Changing a minibinder against a DUF192 domain-containing protein

The target is a DUF192 domain-containing protein from an Armatimonadota bacterium.

Target sequence: MSIVTDSGRMIAEQIHWARTPIGQLRGLIGRDFRLGEALLLPHCPQIHTAFLAYPIDVAFCSGSEQAGYRVLSIQTLTPWQVSRFVPGVTLAIEMRISSPLPSLEAGCVLILR

Starting binder: SRLAELREQYDRIMKKASESKHEKARLFYRIMGPPIFDLLEIIKASGEDKDLVDEMEEFLDDLEDNLDKLIAQ

This is the structural model for those sequences.
């Protein structure tokens, strides 16, 4: 599966899910994601980067898989940081730095395809 | 029990982190100590669900390895 905008722009070519609270706390620790890979964290309004080897881009979204995910906030984090808390999040998306995420405006709609 | 082993590992990791000379190890202790404790309580409430225990074992092993490497610097 991939992530695209509602206009069809490719954001991530491959996705991985962190559905458990343990998987969400682990995040990308011990994982070496390539450009174009994304980790998807349901209902995760805040992210940490402890022990990460590289900076990440994070999109915090509302909505659903069926209705599309609306971007609420984009944050870029270096290792050993904690993101700002974002209320109303139904999905957080983590990608390695230099992803397309920072080019997205708030309110942009993302589709899993 | 497997949960008791996880709690022992958690205690060992947090002791190393909190007593470390490295600021990042102490930061890890402050940021991740409380949420990992909460996850251990979730595992207890689940009746030591096998999948949760398996996942926590892998996570704590990875954390201890990363912490030991950080402390050795």
């Amino acid at each position: 599966m991939s992530i695209v905008t509602d206009s069809g722009r490719m954001i991530a070519e491959q996705i991985h899910w962190a559905r458990t609270p343990i998987g969400q706390l682990r995040g990308l620790i011990g994982r070496d994601f390539r450009l174009g890979e994304a980790l998807l964290l349901p209902h995760c309004p805040q992210i940490h980067t402890a022990f990460l080897a590289y900076p990440i881009d994070v999109a915090f979204c509302s909505g659903s898989e069926q209705a599309g995910y609306r971007v609420l906030s984009i944050q870029t984090l270096t290792p050993w940081q904690v993101s700002r808390f974002v209320p109303g999040v139904t999905l957080a998306i983590e990608m390695r730095i230099s992803s397309p995420l920072p080019s997205l405006e708030a309110g942009c709609v993302l589709i899993l395809r | 029990s497997r949960l008791a082993e996880l709690r022992e590992q958690y205690d060992r990791i947090m002791k190393k982190a909190s007593e470390s000379k490295h600021e990042k190890a102490r930061l890890f202790y402050r940021i991740m100590g409380p949420p990992i404790f909460d996850l251990l309580e979730i595992i207890k409430a689940s009746g030591e669900d096998k999948d949760l225990v398996d996942e926590m074992e892998e996570f704590l092993d990875d954390l201890e390895d990363n912490l030991d490497k950080l402390i050795a610097q």

Every structure and outcome here comes from computation, and no affinity has been measured.

1. The first mutant changes binder Phe59 to Leu, in helix 3, where the ring lies against target Ile22, Leu25 and Arg26. The result is a predicted gain in affinity, so this becomes the parent sequence, the best design so far. Leu keeps Ile22 and Arg26, while binder Glu58 trades its salt bridge to Arg26 for a backbone hydrogen bond. Binder Ile31 also reaches target His48, so the smaller side chain may let the helices settle differently.

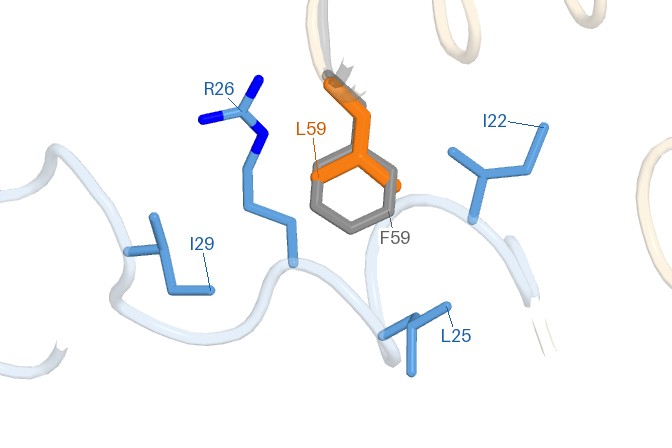
Binder Phe59 to Leu beside target Ile22, Leu25, Arg26 and Ile29, with the old side chain gray, the new one orange and the target blue. Here and below, any dashes link polar atoms that lie close in one sampled model; the discussion ignores those that don't recur across predictions.

2. Binder Leu27 to Asn and Phe28 to Met come together in helix 2. Both old residues touch target Trp80, and Phe28 also meets target Phe51. Carrying the pair, the binder is predicted to bind far worse. Met keeps both partners, but Asn hardly reaches Trp80 and binder Leu70 loses both rings. Thinner hydrophobic cover is a plausible cause, though the changes cannot be separated.

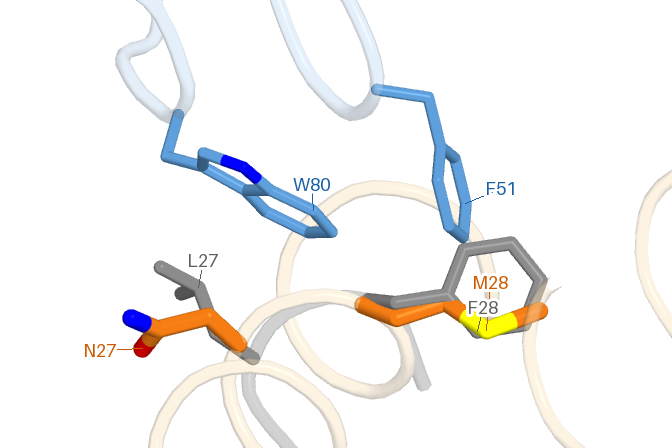
Binder Leu27 to Asn and Phe28 to Met, with target Phe51 and Trp80.

3. Binder Asn66, which sits against target Phe51, changes to Lys. The predicted effect is favorable, and Lys66 joins the parent sequence. It keeps Phe51 and adds target Ile29. No salt bridge appears, so the benefit probably comes from its long carbon chain.

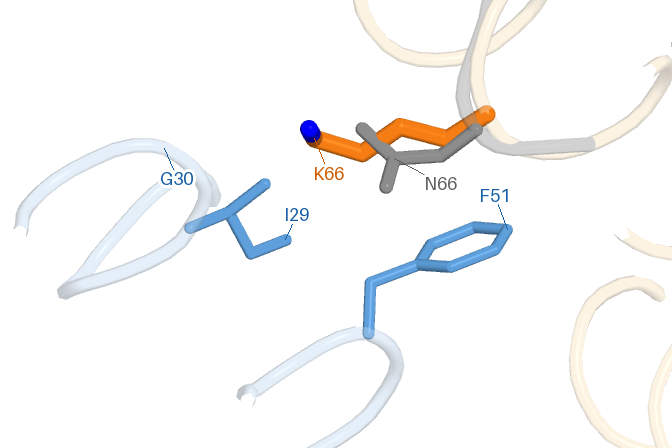
Binder Asn66 to Lys, with target Ile29, Gly30 and Phe51.

4. Binder Lys24 to Phe replaces a helix 2 residue resting on target Trp80. Modelled target engagement is comparable to that of the parent sequence, which stays. Phe also touches Trp80, apparently offering little beyond what the lysine chain supplies.

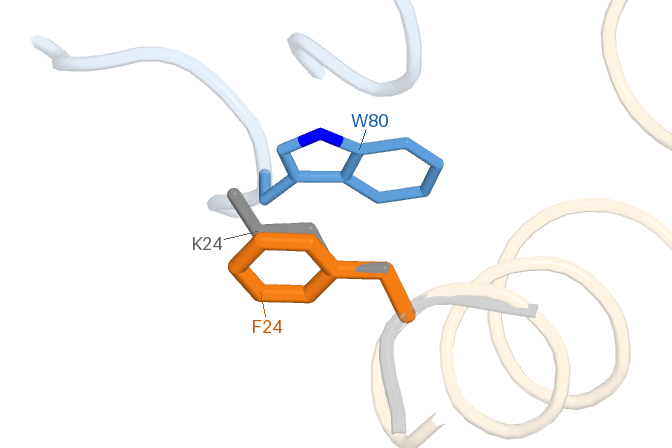
Binder Lys24 to Phe, with target Trp80.

5. Binder Glu55, in helix 3, changes to Lys. The glutamate hydrogen bonds to target Thr20 and the Gly23 backbone, and touches Ile22. This gives a large predicted loss of affinity. Lys retains only Ile22. The carboxylate likely caps the start of a target helix, accepting hydrogen bonds in a way lysine cannot.

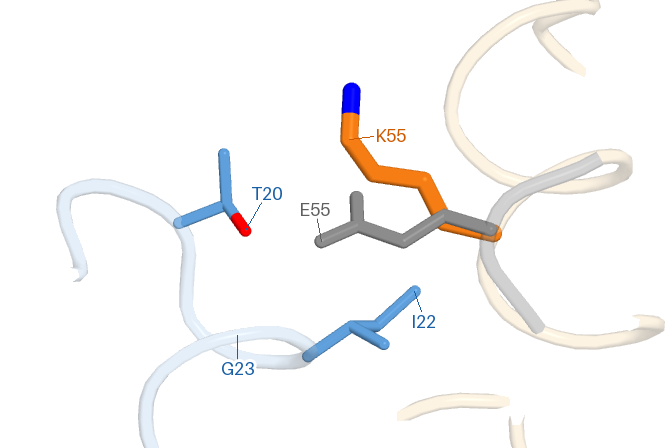
Binder Glu55 to Lys, with target Thr20, Ile22 and Gly23.

6. This mutant combines binder Lys24 to Val with Leu70 to Phe. Both old residues contact target Trp80, and Leu70 also meets Phe51. It is expected to bind much like the parent sequence and is not kept. Val holds Trp80, Phe70 touches only Phe51, and binder Met32 picks up target Ala50. Both changes may be tolerated, or their effects may cancel.

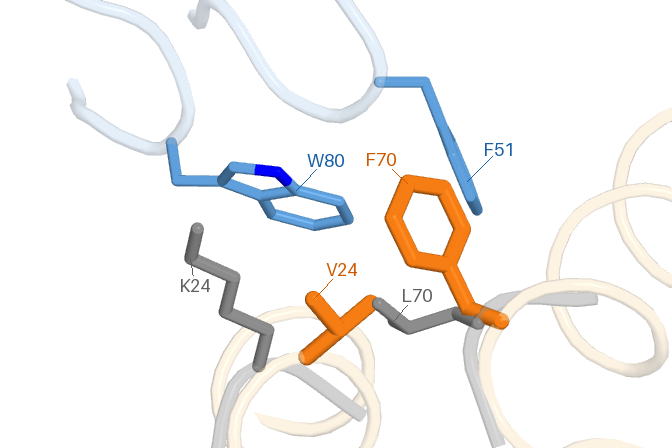
Binder Lys24 to Val and Leu70 to Phe, with target Phe51 and Trp80.

7. Binder Phe28 to Pro is paired with Leu59 to Ile, altering the contacts with target Phe51 and Trp80 and with Ile22 and Arg26, respectively. The computed effect on binding is strongly unfavorable. No reliable bound arrangement emerges, so there are no contacts to interpret. Proline could disrupt helix 2, but Ile59 may contribute too.

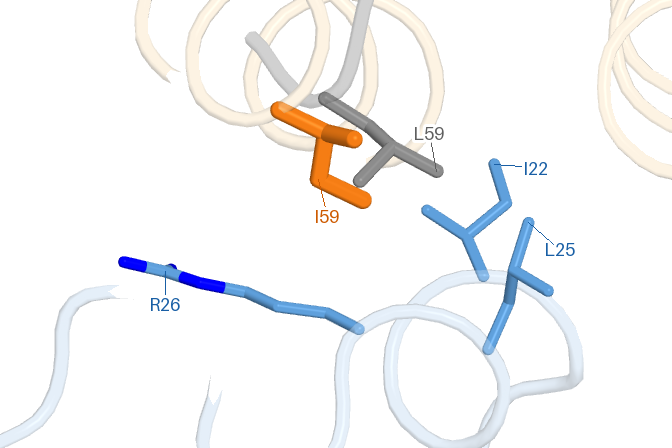
Binder Leu59 to Ile, with target Ile22, Leu25 and Arg26.

8. Binder Lys24, on target Trp80, changes to Gln, and Leu59, on target Ile22 and Arg26, changes to Val. Predicted engagement is reduced relative to the parent sequence. Gln keeps Trp80, but Val falls short of Arg26, and binder Glu58 loses its hydrogen bond there. Given the earlier tolerance at position 24, Val is the likelier cause.

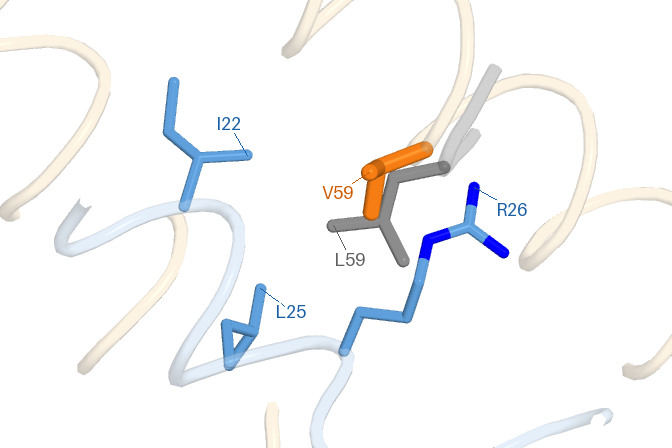
Binder Leu59 to Val, with target Ile22, Leu25 and Arg26.

9. Binder Met32 to His alters a helix 2 residue touching target Leu25 and His48. Predicted affinity falls sharply. The new histidine hydrogen bonds to His48 but loses Leu25, suggesting that a polar bond is a poor exchange for a flexible hydrophobic fit.

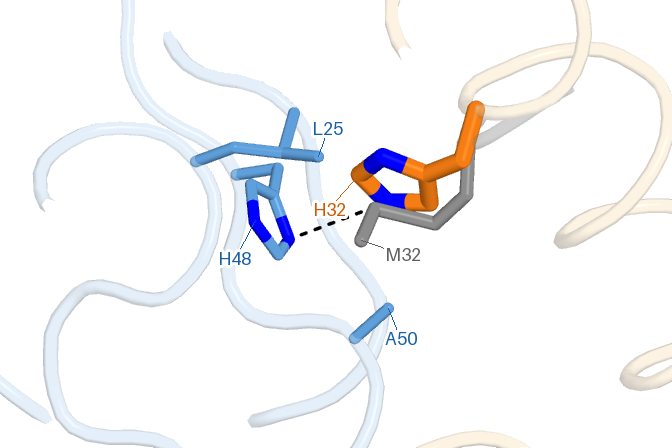
Binder Met32 to His, with target Leu25, His48 and Ala50.

10. Binder Glu55, the hydrogen-bond partner of target Thr20 and Gly23, changes to Tyr. With it, the binder is modelled to bind far worse than the parent sequence. Tyr lies against Ile22 and Gly23 but makes neither bond, and mere contact seems unable to replace them.

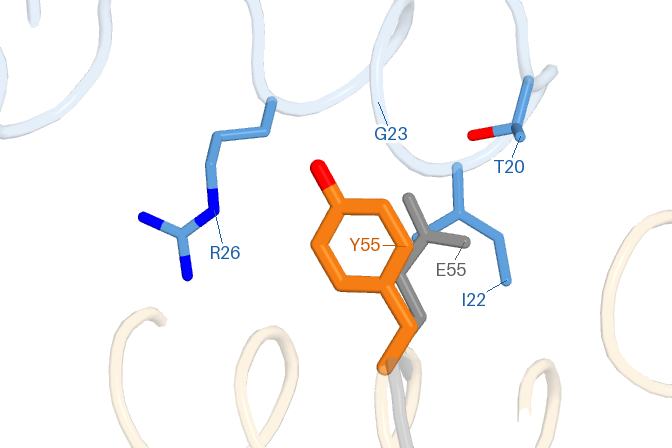
Binder Glu55 to Tyr, with target Thr20, Ile22, Gly23 and Arg26.

11. Binder Leu59 to Ile comes with Asp62 to Glu. Leu59 touches target Ile22 and Arg26, and Asp62 forms a salt bridge with Arg26. The pair is predicted to be very unfavorable. Both new residues keep those interactions, although the backbone hydrogen bond between binder Glu58 and Arg26 disappears. The contacts do not explain so large a drop.

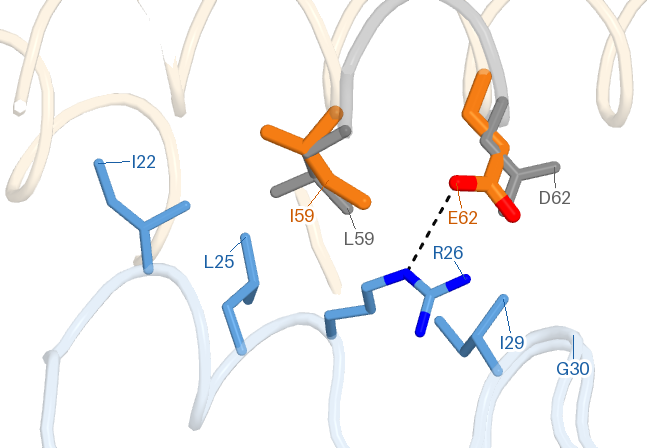
Binder Leu59 to Ile and Asp62 to Glu, with target Ile22, Leu25, Arg26, Ile29 and Gly30.

12. Binder Glu55 to Tyr is combined with Lys66 to Tyr. Glu55 bonds to target Thr20 and Gly23, while Lys66 touches target Ile29 and Phe51. Computed engagement is greatly reduced. Tyr66 keeps both partners, whereas Tyr55 touches only Ile22. Tyr55 alone already causes a large predicted loss, so this says little about Tyr66.

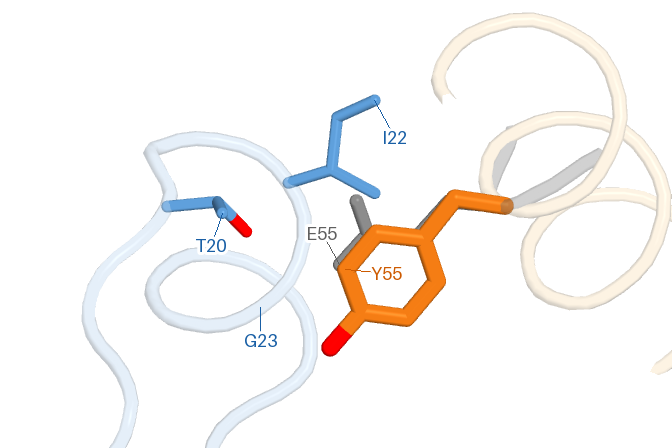
Binder Glu55 to Tyr, with target Thr20, Ile22 and Gly23.

13. Binder Leu63, in helix 3 against target Phe51, changes to Arg. The mutant shows a large loss in predicted affinity. Arg touches Phe51 and Ile29, but binder Glu58 and Asp62 both lose their polar links to target Arg26. A long, charged side chain may fit this hydrophobic spot badly and disturb its neighbors.

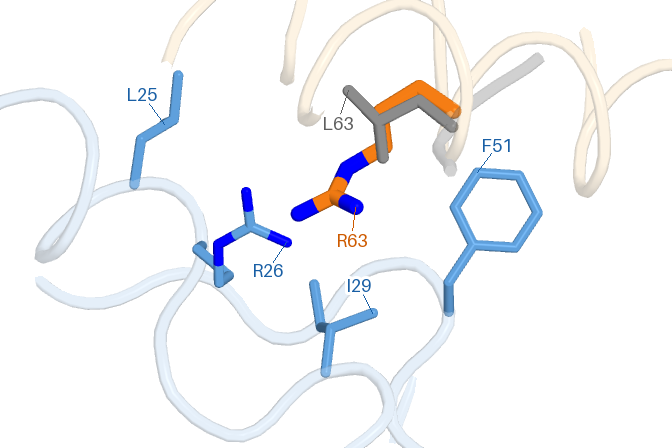
Binder Leu63 to Arg, with target Leu25, Arg26, Ile29 and Phe51.

14. Binder Glu55 to Arg again replaces the carboxylate bonded to target Thr20 and Gly23. This binder is expected to bind far worse, and the model cannot place it with confidence. Like Lys and Tyr, Arg presumably cannot reproduce the glutamate's hydrogen bonds.

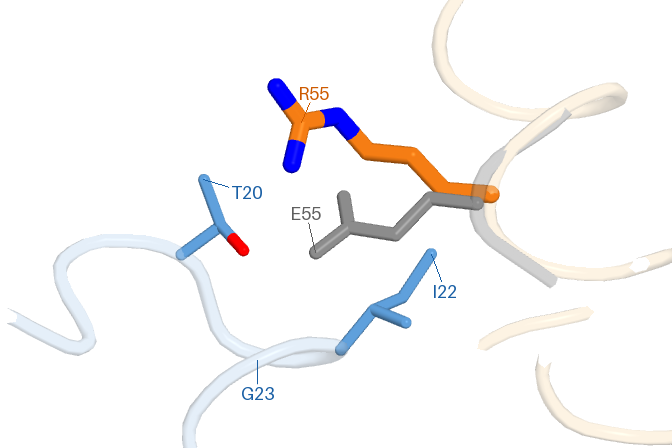
Binder Glu55 to Arg, with target Thr20, Ile22 and Gly23.

15. Binder Lys44 to Glu accompanies Asp62 to Leu. Lys44, in helix 2, has no consistent target contact, while Asp62 forms the salt bridge with target Arg26. The predicted effect is favorable, and both changes enter the parent sequence. Leu62 lies against Arg26 and Ile29, and binder Met32 also gains Ile29, although binder Glu58 loses its hydrogen bond. Hydrophobic contact may outweigh the exposed salt bridge. Glu44 makes no lasting contact either, but a contribution from its charge cannot be excluded.

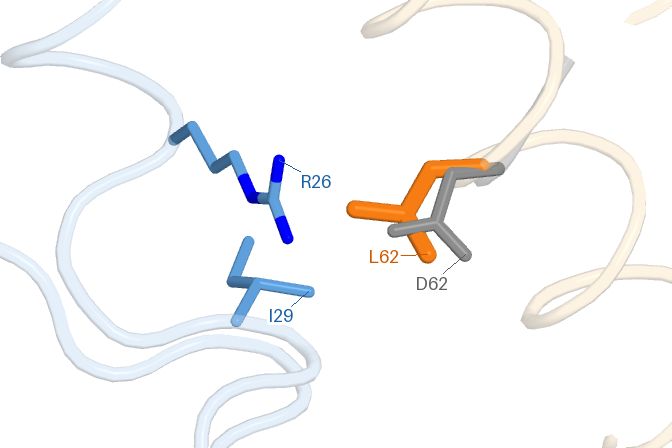
Binder Asp62 to Leu, with target Arg26 and Ile29.

16. Binder Phe28 to Tyr adds a hydroxyl to the ring touching target Phe51 and Trp80. Modelled engagement is far below that of the parent sequence. Tyr keeps only Trp80, which binder Lys24 and Leu27 both lose, while binder Tyr29 now meets Phe51. The hydroxyl seems poorly accommodated, shifting helix 2.

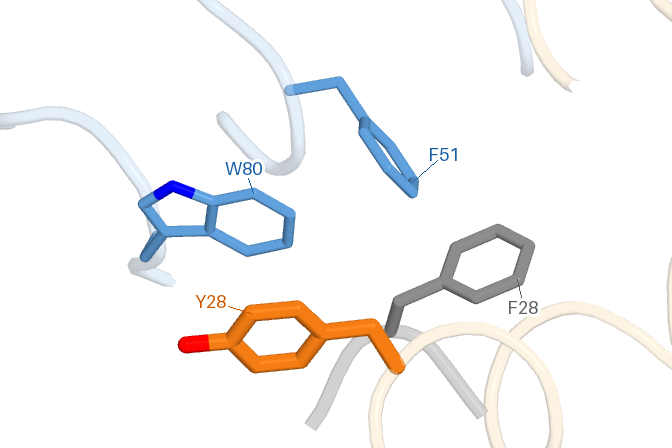
Binder Phe28 to Tyr, with target Phe51 and Trp80.

17. Binder Met32, now touching target Leu25, Ile29 and His48, changes to Trp. Predicted affinity drops steeply. Trp keeps those partners and adds Ala50, but binder Ile31 loses target His48 and Val82, and binder Leu27 loses Trp80. The bulky ring probably props the helix away from the surface.

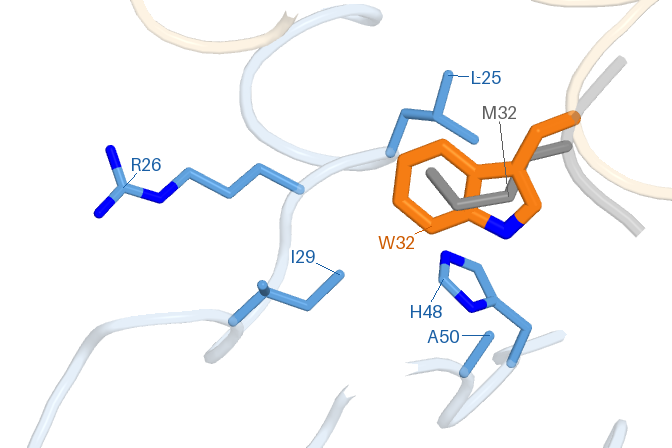
Binder Met32 to Trp, with target Leu25, Arg26, Ile29, His48 and Ala50.

18. Binder Phe28 to Glu and Leu39 to Pro both fall in helix 2. Phe28 contacts target Phe51 and Trp80, and Leu39 contacts target Pro21 and Ile22. Carrying both, the binder is predicted to bind far worse. Glu stays beside the rings, while Pro39 moves to target Leu25, displacing the contacts of binder Pro35 and Ile36. A charge among aromatics and a distorted helix could each be responsible.

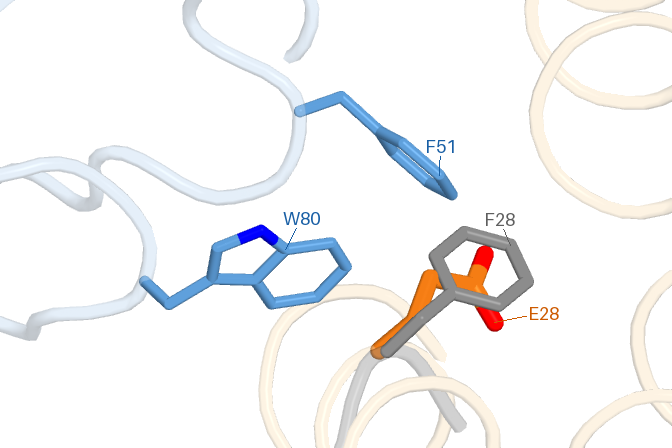
Binder Phe28 to Glu, with target Phe51 and Trp80.

19. Binder Leu63 to Asp is paired with Lys66 to Ala. Both old residues touch target Phe51, and Lys66 also reaches Ile29. The computed effect is strongly unfavorable, and the mutant has no dependable placement on the target. Added charge and lost hydrophobic cover near Phe51 are plausible causes, with neither change isolated.

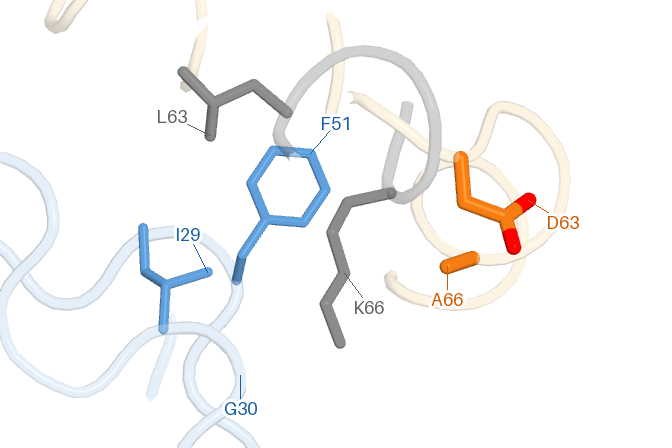
Binder Leu63 to Asp and Lys66 to Ala, laid onto the earlier design's pose, with target Ile29, Gly30 and Phe51.

The best design is mutant 15, carrying Lys44 to Glu, Phe59 to Leu, Asp62 to Leu and Asn66 to Lys. It is predicted to bind far better than the starting binder, with a confidently modelled interface.

Final binder: SRLAELREQYDRIMKKASESKHEKARLFYRIMGPPIFDLLEIIEASGEDKDLVDEMEELLDLLEDKLDKLIAQ

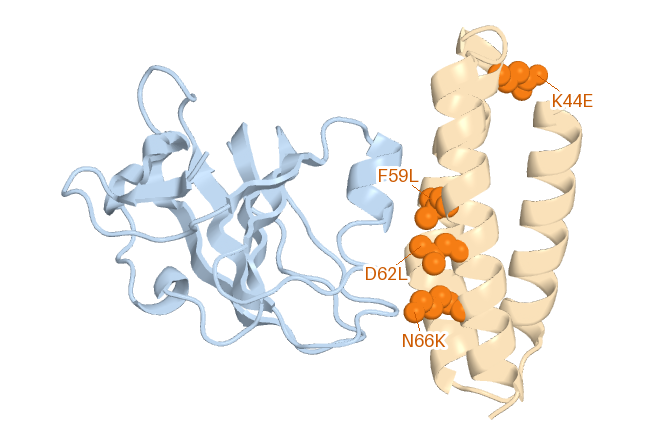
The final complex, with the target pale blue, the binder pale orange and side chains that differ from the start as orange spheres.

For this target, the predictions favor a mostly hydrophobic two-helix face with a polar anchor. That anchor is binder Glu55, which hydrogen bonds to target Thr20 and the Gly23 backbone. In helix 2, they favor Phe28 against target Phe51 and Trp80, and flexible Met32 against target Leu25, Ile29 and His48. Binder Leu27, Ile31, Pro35, Ile36 and Leu39 fill out that side, though none is tested alone.

In helix 3, the predictions favor Leu59 against target Ile22 and Arg26, Leu63 against target Phe51, and the long chain of Lys66 across target Ile29 and Phe51. Leu62 appears preferable to a salt bridge with target Arg26, although it is tested only alongside Glu44. Binder position 24 looks permissive, and position 70 may be too.

The predictions argue against Lys, Arg or Tyr at binder position 55, even an added hydroxyl at 28, polar or bulky rings at 32, and charge at 63. New helix prolines and Ile or Val at 59 also look risky, though they appear only in paired changes. Extra contacts are no guarantee of a predicted gain, especially when they cost neighboring residues theirs.